Recognition of phosphoribosyl-AMP cyclohydrolase by an antibody Fv

A tryptophan, set on a strand beside a helix, is the most distinctive residue of this site on bacterial phosphoribosyl-AMP cyclohydrolase. Around it lie charged, aliphatic and small polar side chains. All structures and binding outcomes described here come from computation, not measurement.

Target sequence: MTHDEIDLERLVKFNSDGLVPAIVQDSTNNEVLMMAWMNLESLRLTLSSGRTWFYSRSRQELWAKGDTSGAIQEVMSLLYDCDGDTLLIKVIQRGSGACHTGNYSCFYRDLIADSKMAS

Starting Fv: VH: QVQLVESGGGVVQPGRSLRLSCAASGFEIYYDAIHWVRQAPGKGLEWVAVIEPGPGGKSYIESVKGRFTISRDNSKNTLYLQMNSLRVEDTAVYYCALNANYFLMGIKNWGQGTLVTVSS VL: DVVMTQSPLSLAVTLGQPASISCRSTQSLLHSNGYSLLNWFQQRPGQSPRRLIYKASNRDSGVPDRFSGSESGTDFTLKISRVEAEDVGLYYCMQGLQYPYTFGQGTKVEIK

The predicted pose of the binder on its target:
């Protein structure tokens, strides 16, 4: 069989927009850092470069995590779920963290607590 | 099946230019790091340049910076090395070389090479 | 630049006997992913290089199991357990941790 070839389109189920969600997890402490979308091109670039590349739906363009901030995410492993429609990327997170707001993880706001304060 | 076929080598005088081509098949060059590596007659291997996958970037060995330009044409699936201001010490067989697909596994596939001779 | 130093530069081996080639790096080749980014290549006379070993100890597909790689710190070793006539040629180590990629000087293996 092919030794350097992976048939990504057979394994990964992209949605009707050609996208798959990717959960990014810190490989050292298992903290979920962020979620972003990938198309086939960004997935292939992620695999070939060893750092996360995503697809921005709003900008309709590729982006490499950390290009501006230096918060590069170095890929340690890349898993896909049982249906093949979600990815889990385990990374070493460089720099100050995954979130543009300055937090290490993008998941820091408590919906239940915040909704009770608003009511 | 991955194939890399270099061409464009020849004999030139110092100060002249040559453009090397590397025709690739069996993979899309946009998605892989591709290198030029040279070997002077009777000497060892010397890494020359790389073009990174996607919109990544380019890197060169110091001795060729400003003289050599690596590039690719995705529609022709072809890698190029534009060599300007050639010197006698640039005389070598030039190989194009492909990284393995995943996680910094280094160079794996090599072309057959094309000979560049720079002499008066 | 990372300097890679091979020894010996020439090695004459009797058919069927073991051969050992050393490669030393001026710095660690350990990437944050836990692997040492050291490759071994074979170049038979008149041919292009062929990768034998990647990540210091992983044998490429189709490479005979008489070839093995090992590491200790910045020292790397390629071993051929039983040299065959087809093993004649040049052997190079290369570090792939950072640009410029750098090769050892090469080791010529020949049958005596």
């Amino acid at each position: 069989m092919t030794h350097d070839e992976i048939d990504l389109e057979r394994l990964v189920k992209f949605n009707s927009d050609g996208l798959v969600p990717a959960i990014v997890q810190d490989s050292t402490n298992n903290e979920v850092l962020m979620m972003a979308w990938m198309n086939l091109e960004s997935l292939r670039l992620t695999l070939s470069s060893g750092r996360t590349w995503f697809y921005s739906r709003s900008r309709q363009e590729l982006w490499a995590k950390g290009d501006t901030s230096g918060a590069i995410q170095e890929v340690m492993s890349l898993l896909y779920d049982c249906d093949g429609d979600t990815l889990l990327i385990k990374v070493i997170q460089r720099g100050s963290g995954a979130c543009h707001t300055g937090n290490y993880s993008c998941f820091y706001r408590d919906l239940i607590a915040d909704s009770k304060m608003a009511s | 099946q991955v194939q890399l076929v270099e061409s464009g080598g020849g004999v030139v005088q110092p100060g002249r230019s040559l453009r090397l081509s590397c025709a690739a098949s069996g993979f899309e060059i946009y998605y892989d790091a591709i290198h030029w590596v040279r070997q002077a007659p009777g000497k060892g291997l010397e890494w020359v340049a790389v073009i990174e996958p996607g919109p990544g970037g380019k890197s060169y060995i110091e001795s060729v910076k400003g003289r050599f330009t690596i590039s690719r044409d995705n529609s022709k699936n072809t890698l190029y090395l534009q060599m300007n201001s050639l010197r006698v010490e640039d005389t070598a067989v030039y190989y194009c070389a492909l990284n393995a697909n995943y996680f910094l596994m280094g160079i794996k596939n090599w072309g057959q090479g094309t000979l560049v001779t720079v002499s008066s | 630049d990372v300097v890679m130093t091979q020894s010996p530069l020439s090695l004459a081996v009797t058919l069927g006997q073991p051969a050992s080639i050393s490669c030393r790096s001026t710095q660690s080749l350990l990437h944050s992913n836990g692997y040492s980014l050291l490759n071994w290549f074979q170049q038979r006379p008149g041919q292009s290089p062929r990768r034998l070993i990647y990540k210091a100890s992983n044998r490429d597909s189709g490479v005979p199991d008489r070839f093995s790689g090992s590491e200790s710190g910045t020292d790397f070793t390629l071993k051929i357990s039983r040299v065959e006539a087809e093993d004649v040629g040049l052997y190079y180590c290369m570090q792939g941790l950072q640009y410029p990629y750098t090769f050892g000087q090469g080791t010529k293996v020949e049958i005596k």

HC and LC denote the antibody's heavy and light variable domains, each numbered sequentially. Every step is compared with the parent sequence, meaning the best design up to that point.

Step 1. The substitution HC Y31W, in CDR-H1, sharply reduces predicted engagement of the target. The tyrosine lies against E41, R44 and L45 of the target helix, while its backbone hydrogen-bonds to target S48. The tryptophan variant cannot be placed reliably. An indole is broader than a phenol ring and may not fit this stretch of helix.

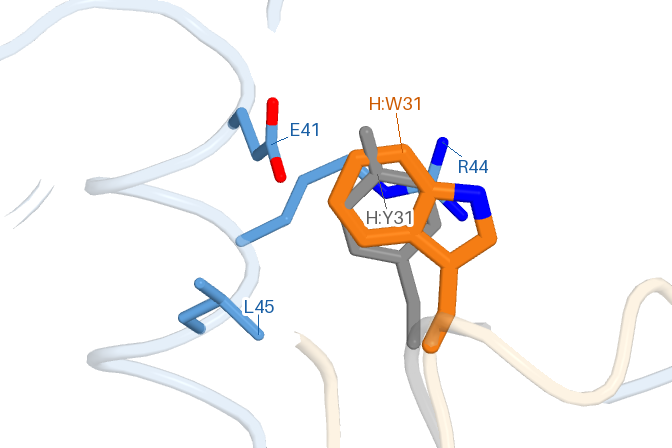
HC Y31W beside target E41, R44 and L45, with the old side chain gray, the new one orange and target residues blue. Throughout, dashed lines are the polar contacts of just the one model drawn; a bond that most other predictions lack is treated as absent in the text.

Step 2. Of the parent sequence and the HC F103P variant, the better predicted binder is the parent, by far. This CDR-H3 phenylalanine rests on target G50 and V75, whereas proline yields no dependable model of the complex. Besides removing the aromatic ring, proline restricts the backbone and has no amide hydrogen to donate, which plausibly disturbs the loop where it meets the target.

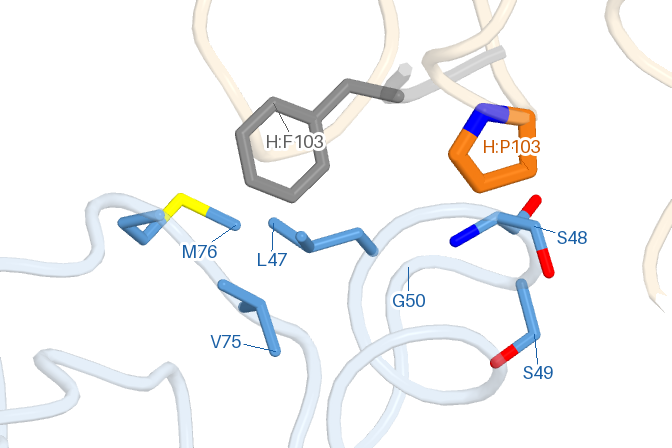
HC F103P, laid onto the parent's pose, near target L47, S48, S49, G50 and V75.

Step 3. Per the model, HC A100G in CDR-H3 leaves recognition of the target about as it was. The alanine only grazes target D4, and glycine makes no persistent contact. The methyl group seems to contribute little, but removing it brings no advantage, so the parent sequence stays.

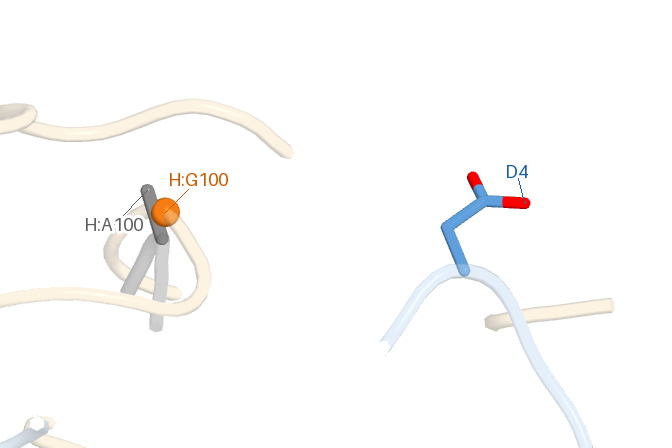
HC A100G near target D4.

Step 4. With HC Y31F/N101G/F103Y and LC N33T together, the predicted grip neither tightens nor loosens appreciably. HC F31 keeps the tyrosine's helix contacts, suggesting that the hydroxyl is dispensable. HC G101 exchanges packing against target D4 for a backbone hydrogen bond to target H3. HC Y103 still covers target G50 and V75, adds S49, hydrogen-bonds to the V75 backbone and pairs its own backbone with that of L47. LC T33, like the asparagine, touches target M76. Gains and losses may cancel, and these substitutions are not carried forward.

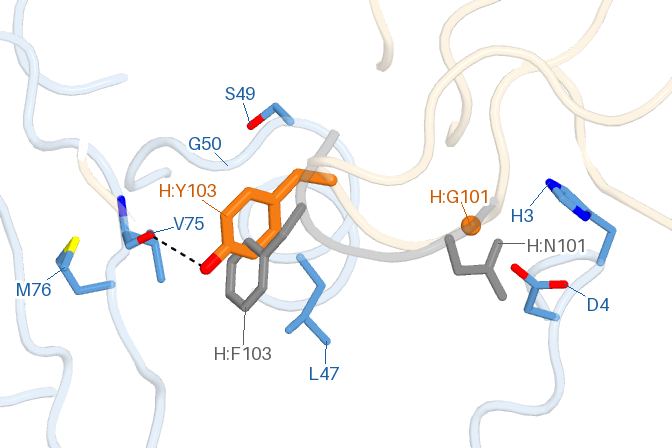
HC N101G/F103Y among target H3, D4, L47, S49, G50 and V75.

Step 5. After HC K108N, modelled binding moves steeply downward. The CDR-H3 lysine forms a salt bridge with D4 in the target's acidic N-terminal loop, and without it no trustworthy pose emerges. Asparagine is shorter and neutral, so the likely cause is the loss of a positive charge able to reach that loop.

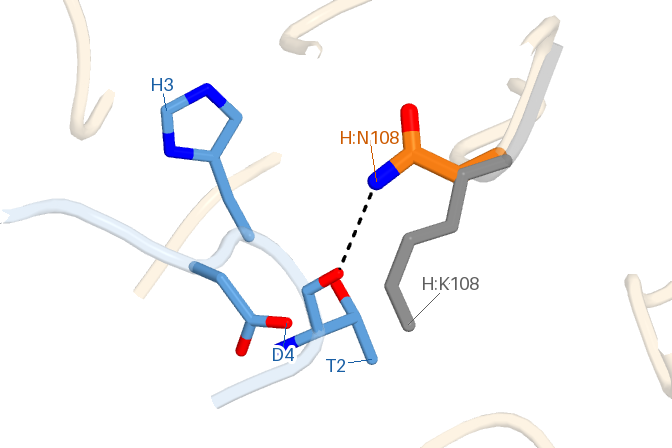
HC K108N beside target T2, H3 and D4.

Step 6. The sequence containing HC Y31V is predicted to bind much more loosely. Its position on the target becomes uncertain, where the tyrosine had spanned target E41, R44 and L45. Valine is hydrophobic, but short and branched, and probably cannot cover the same surface. Together with step 1, this points to a narrow size preference.

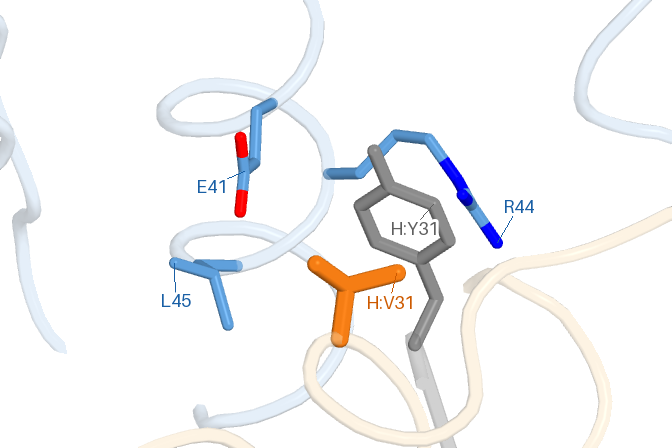
HC Y31V facing target E41, R44 and L45.

Step 7. The computed effect of HC Y31R on target engagement is a large reduction. Arginine might in principle pair with target E41, but no credible arrangement is found. It would also bring positive charge near target R44 and replace a flat ring with a flexible chain over L45, either of which could be costly.

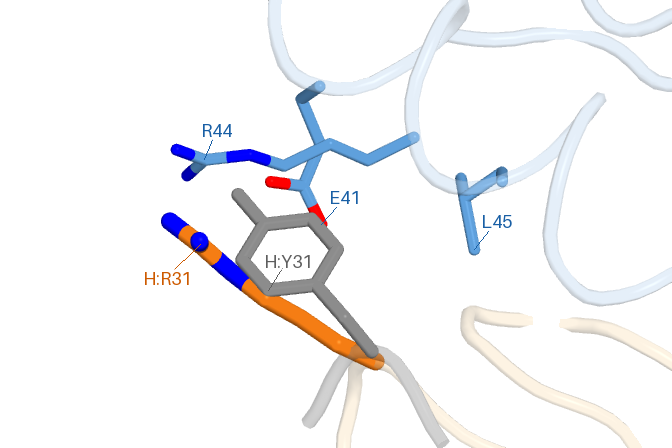
HC Y31R alongside target E41, R44 and L45.

Step 8. Between the parent sequence and HC Y102D, the prediction strongly favors the parent. This CDR-H3 tyrosine sits against target I6 and L47, and the aspartate variant has no well-defined binding mode. A small carboxylate is a poor partner for two aliphatic side chains, and nearby target D4 and E5 may repel it as well.

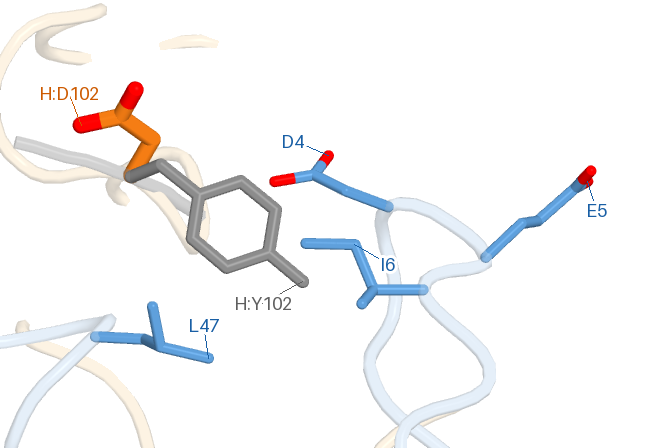
HC Y102D near target D4, E5, I6 and L47.

Step 9. Per the model, HC P55K in CDR-H2 enhances recognition of the target. Proline touches target W53; lysine keeps that contact and reaches target D67 to form a salt bridge. Its methylene groups suit the indole, and its amine suits the carboxylate. The pose also shifts: the backbones of HC N101 and F103 pair with those of target S48 and L47, respectively, and HC F103 leaves target V75 and gains S49. The benefit may come from this reseating as much as from the charge. The variant becomes the parent sequence.

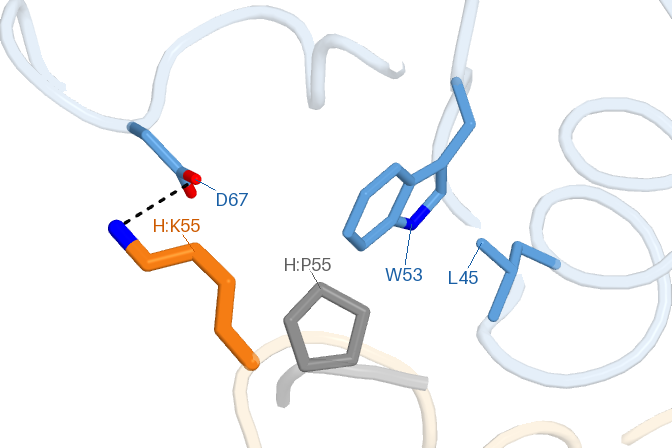
HC P55K with target L45, W53 and D67.

Step 10. The modelled grip of HC Y30K/P53Q/G54H/Y102M loosens greatly. In the parent, HC Y30 contacts target L45, HC P53 lies against target S48 and S49, HC G54 skims target L45 and W53, and HC Y102 rests on target L47. The variant cannot be positioned with confidence. Two aromatic rings are lost and two compact CDR-H2 residues are enlarged, so lost packing and crowding are both plausible, though no single substitution can be blamed.

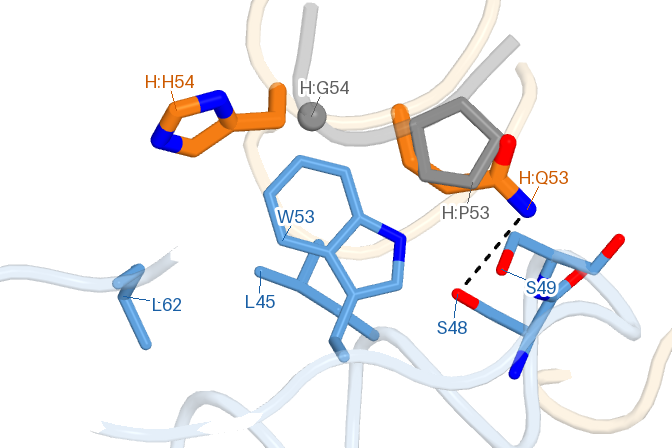
HC P53Q/G54H near target L45, S48, S49, W53 and L62.

Step 11. After LC S32K in CDR-L1, predicted binding moves neither up nor down to any clear degree. In the current pose the serine only brushes target M76 and I92. Lysine settles against I92 but brings its charge close to target R94. Repulsion may offset the added packing, and the serine is retained.

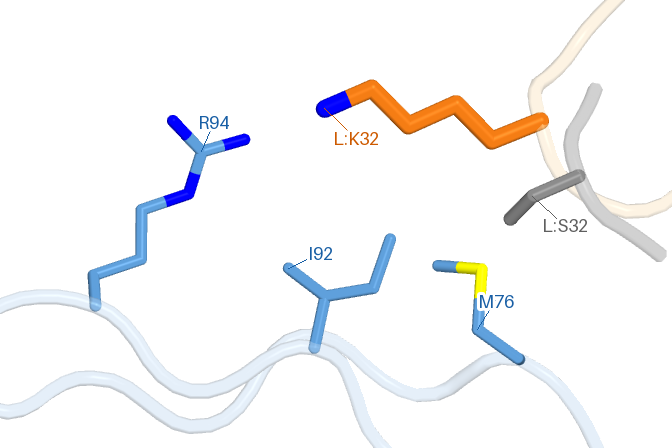
LC S32K beside target M76, I92 and R94.

Step 12. The sequence containing HC Y31R, now on the parent that carries HC K55, is predicted to bind far more loosely. The tyrosine still covers target E41, R44 and L45 in this parent, and arginine again leaves the complex unresolved. The preference at this position appears to survive the shift in pose.

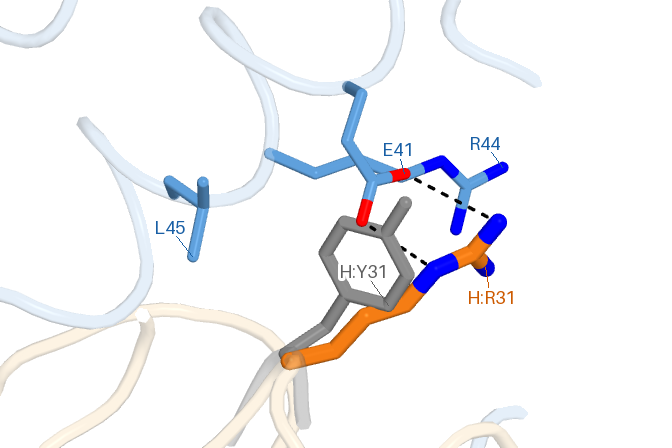
HC Y31R with target E41, R44 and L45.

Step 13. HC Y31W/P53S/N101G/F103H greatly reduces predicted target engagement. No convincing pose is obtained. The substitutions alter the ring on the target helix, the proline against target S48 and S49, and the phenylalanine over target S49 and G50. They also remove HC N101, which now hydrogen-bonds to target T2, H3 and D4. HC Y31W was damaging alone in step 1 and could be sufficient here, so little can be concluded about the other three.

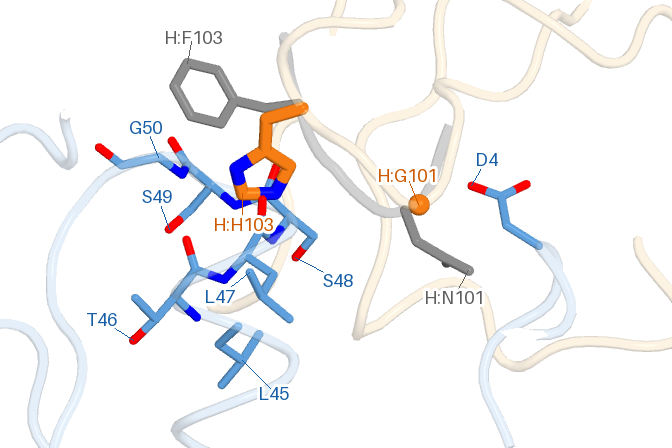
HC N101G/F103H, laid onto the parent's pose, near target D4, L47, S48, S49 and G50.

Step 14. Of the parent sequence and the HC M105W variant, the better predicted binder is the variant. The CDR-H3 methionine has no lasting target contact, while tryptophan lies against target E5 and I6. Its broad ring suits both the isoleucine and the aliphatic part of the glutamate. Target E5 also gains salt bridges to HC K108 and the framework residue LC R51, although HC N101 gives up its packing and backbone hydrogen bond with target D4. The indole may help seat the N-terminal loop against these positive charges. HC W105 joins the parent sequence.

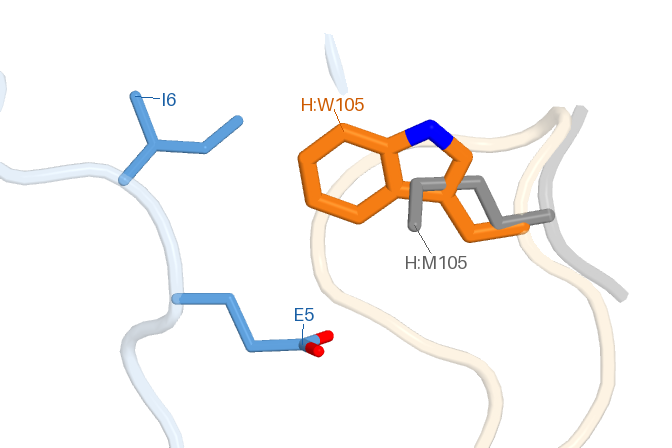
HC M105W beside target E5 and I6.

Step 15. Per the model, HC Y31F/F103V with LC S32G/Y35D enhances recognition of the target. HC F31 loses a hydrogen bond that the tyrosine had acquired with target E41, but keeps the helix packing and the backbone bond to S48. HC V103 no longer reaches target G50, yet preserves contact with S48 and S49 and backbone pairing with L47. LC G32, like the serine, scarcely meets target M76, and neither residue at LC 35 makes a sustained contact. HC N101 gains packing against target I6. These contacts do not readily explain the improvement, and the four substitutions are kept as a group.

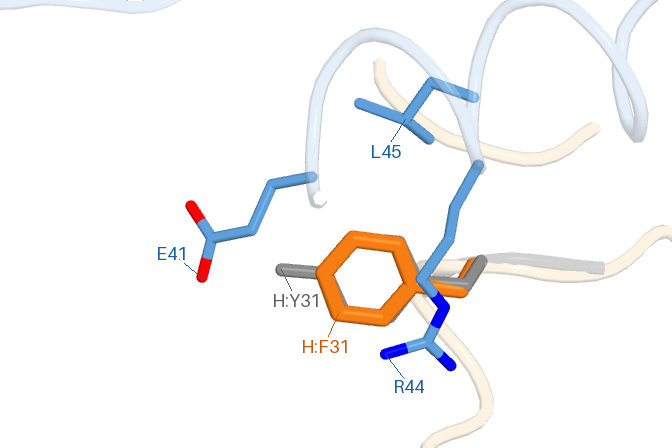
HC Y31F against target E41, R44 and L45.

The best design overall carries HC Y31F/P55K/F103V/M105W and LC S32G/Y35D. It is predicted to bind far better than the starting Fv, with a confidently modelled interface.

Final Fv: VH: QVQLVESGGGVVQPGRSLRLSCAASGFEIYFDAIHWVRQAPGKGLEWVAVIEPGKGGKSYIESVKGRFTISRDNSKNTLYLQMNSLRVEDTAVYYCALNANYVLWGIKNWGQGTLVTVSS VL: DVVMTQSPLSLAVTLGQPASISCRSTQSLLHGNGDSLLNWFQQRPGQSPRRLIYKASNRDSGVPDRFSGSESGTDFTLKISRVEAEDVGLYYCMQGLQYPYTFGQGTKVEIK

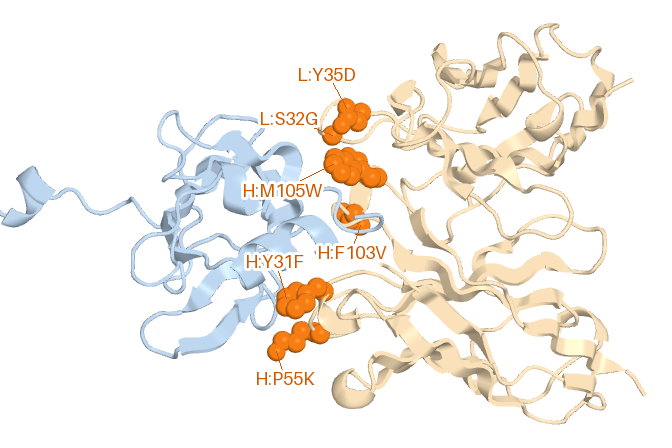
The final complex, with the target pale blue, the Fv pale orange and side chains that differ from the start as orange spheres.

Along the target helix, the predictions favor a single aromatic ring, tyrosine or phenylalanine, at HC 31 across target E41, R44 and L45, with HC E28 nearby pairing with R44. They favor keeping the tyrosine at HC 102 on target L47. HC 103 seems more permissive, accepting tyrosine or valine in combination with other substitutions while its backbone pairs with L47. Lysine is preferred to proline at HC 55 beside target W53, although its salt bridge to D67 does not persist in the final model.

At the target's N-terminal loop, the predictions favor tryptophan at HC 105 against E5 and I6, and lysine at HC 108, which pairs first with D4 and finally with E5. In the final model LC R51 shares that glutamate, while HC D32, N101 and N109 hydrogen-bond to target H3. The models argue against tryptophan, valine or arginine at HC 31, aspartate at HC 102, proline at HC 103 and neutral asparagine in place of the lysine at HC 108.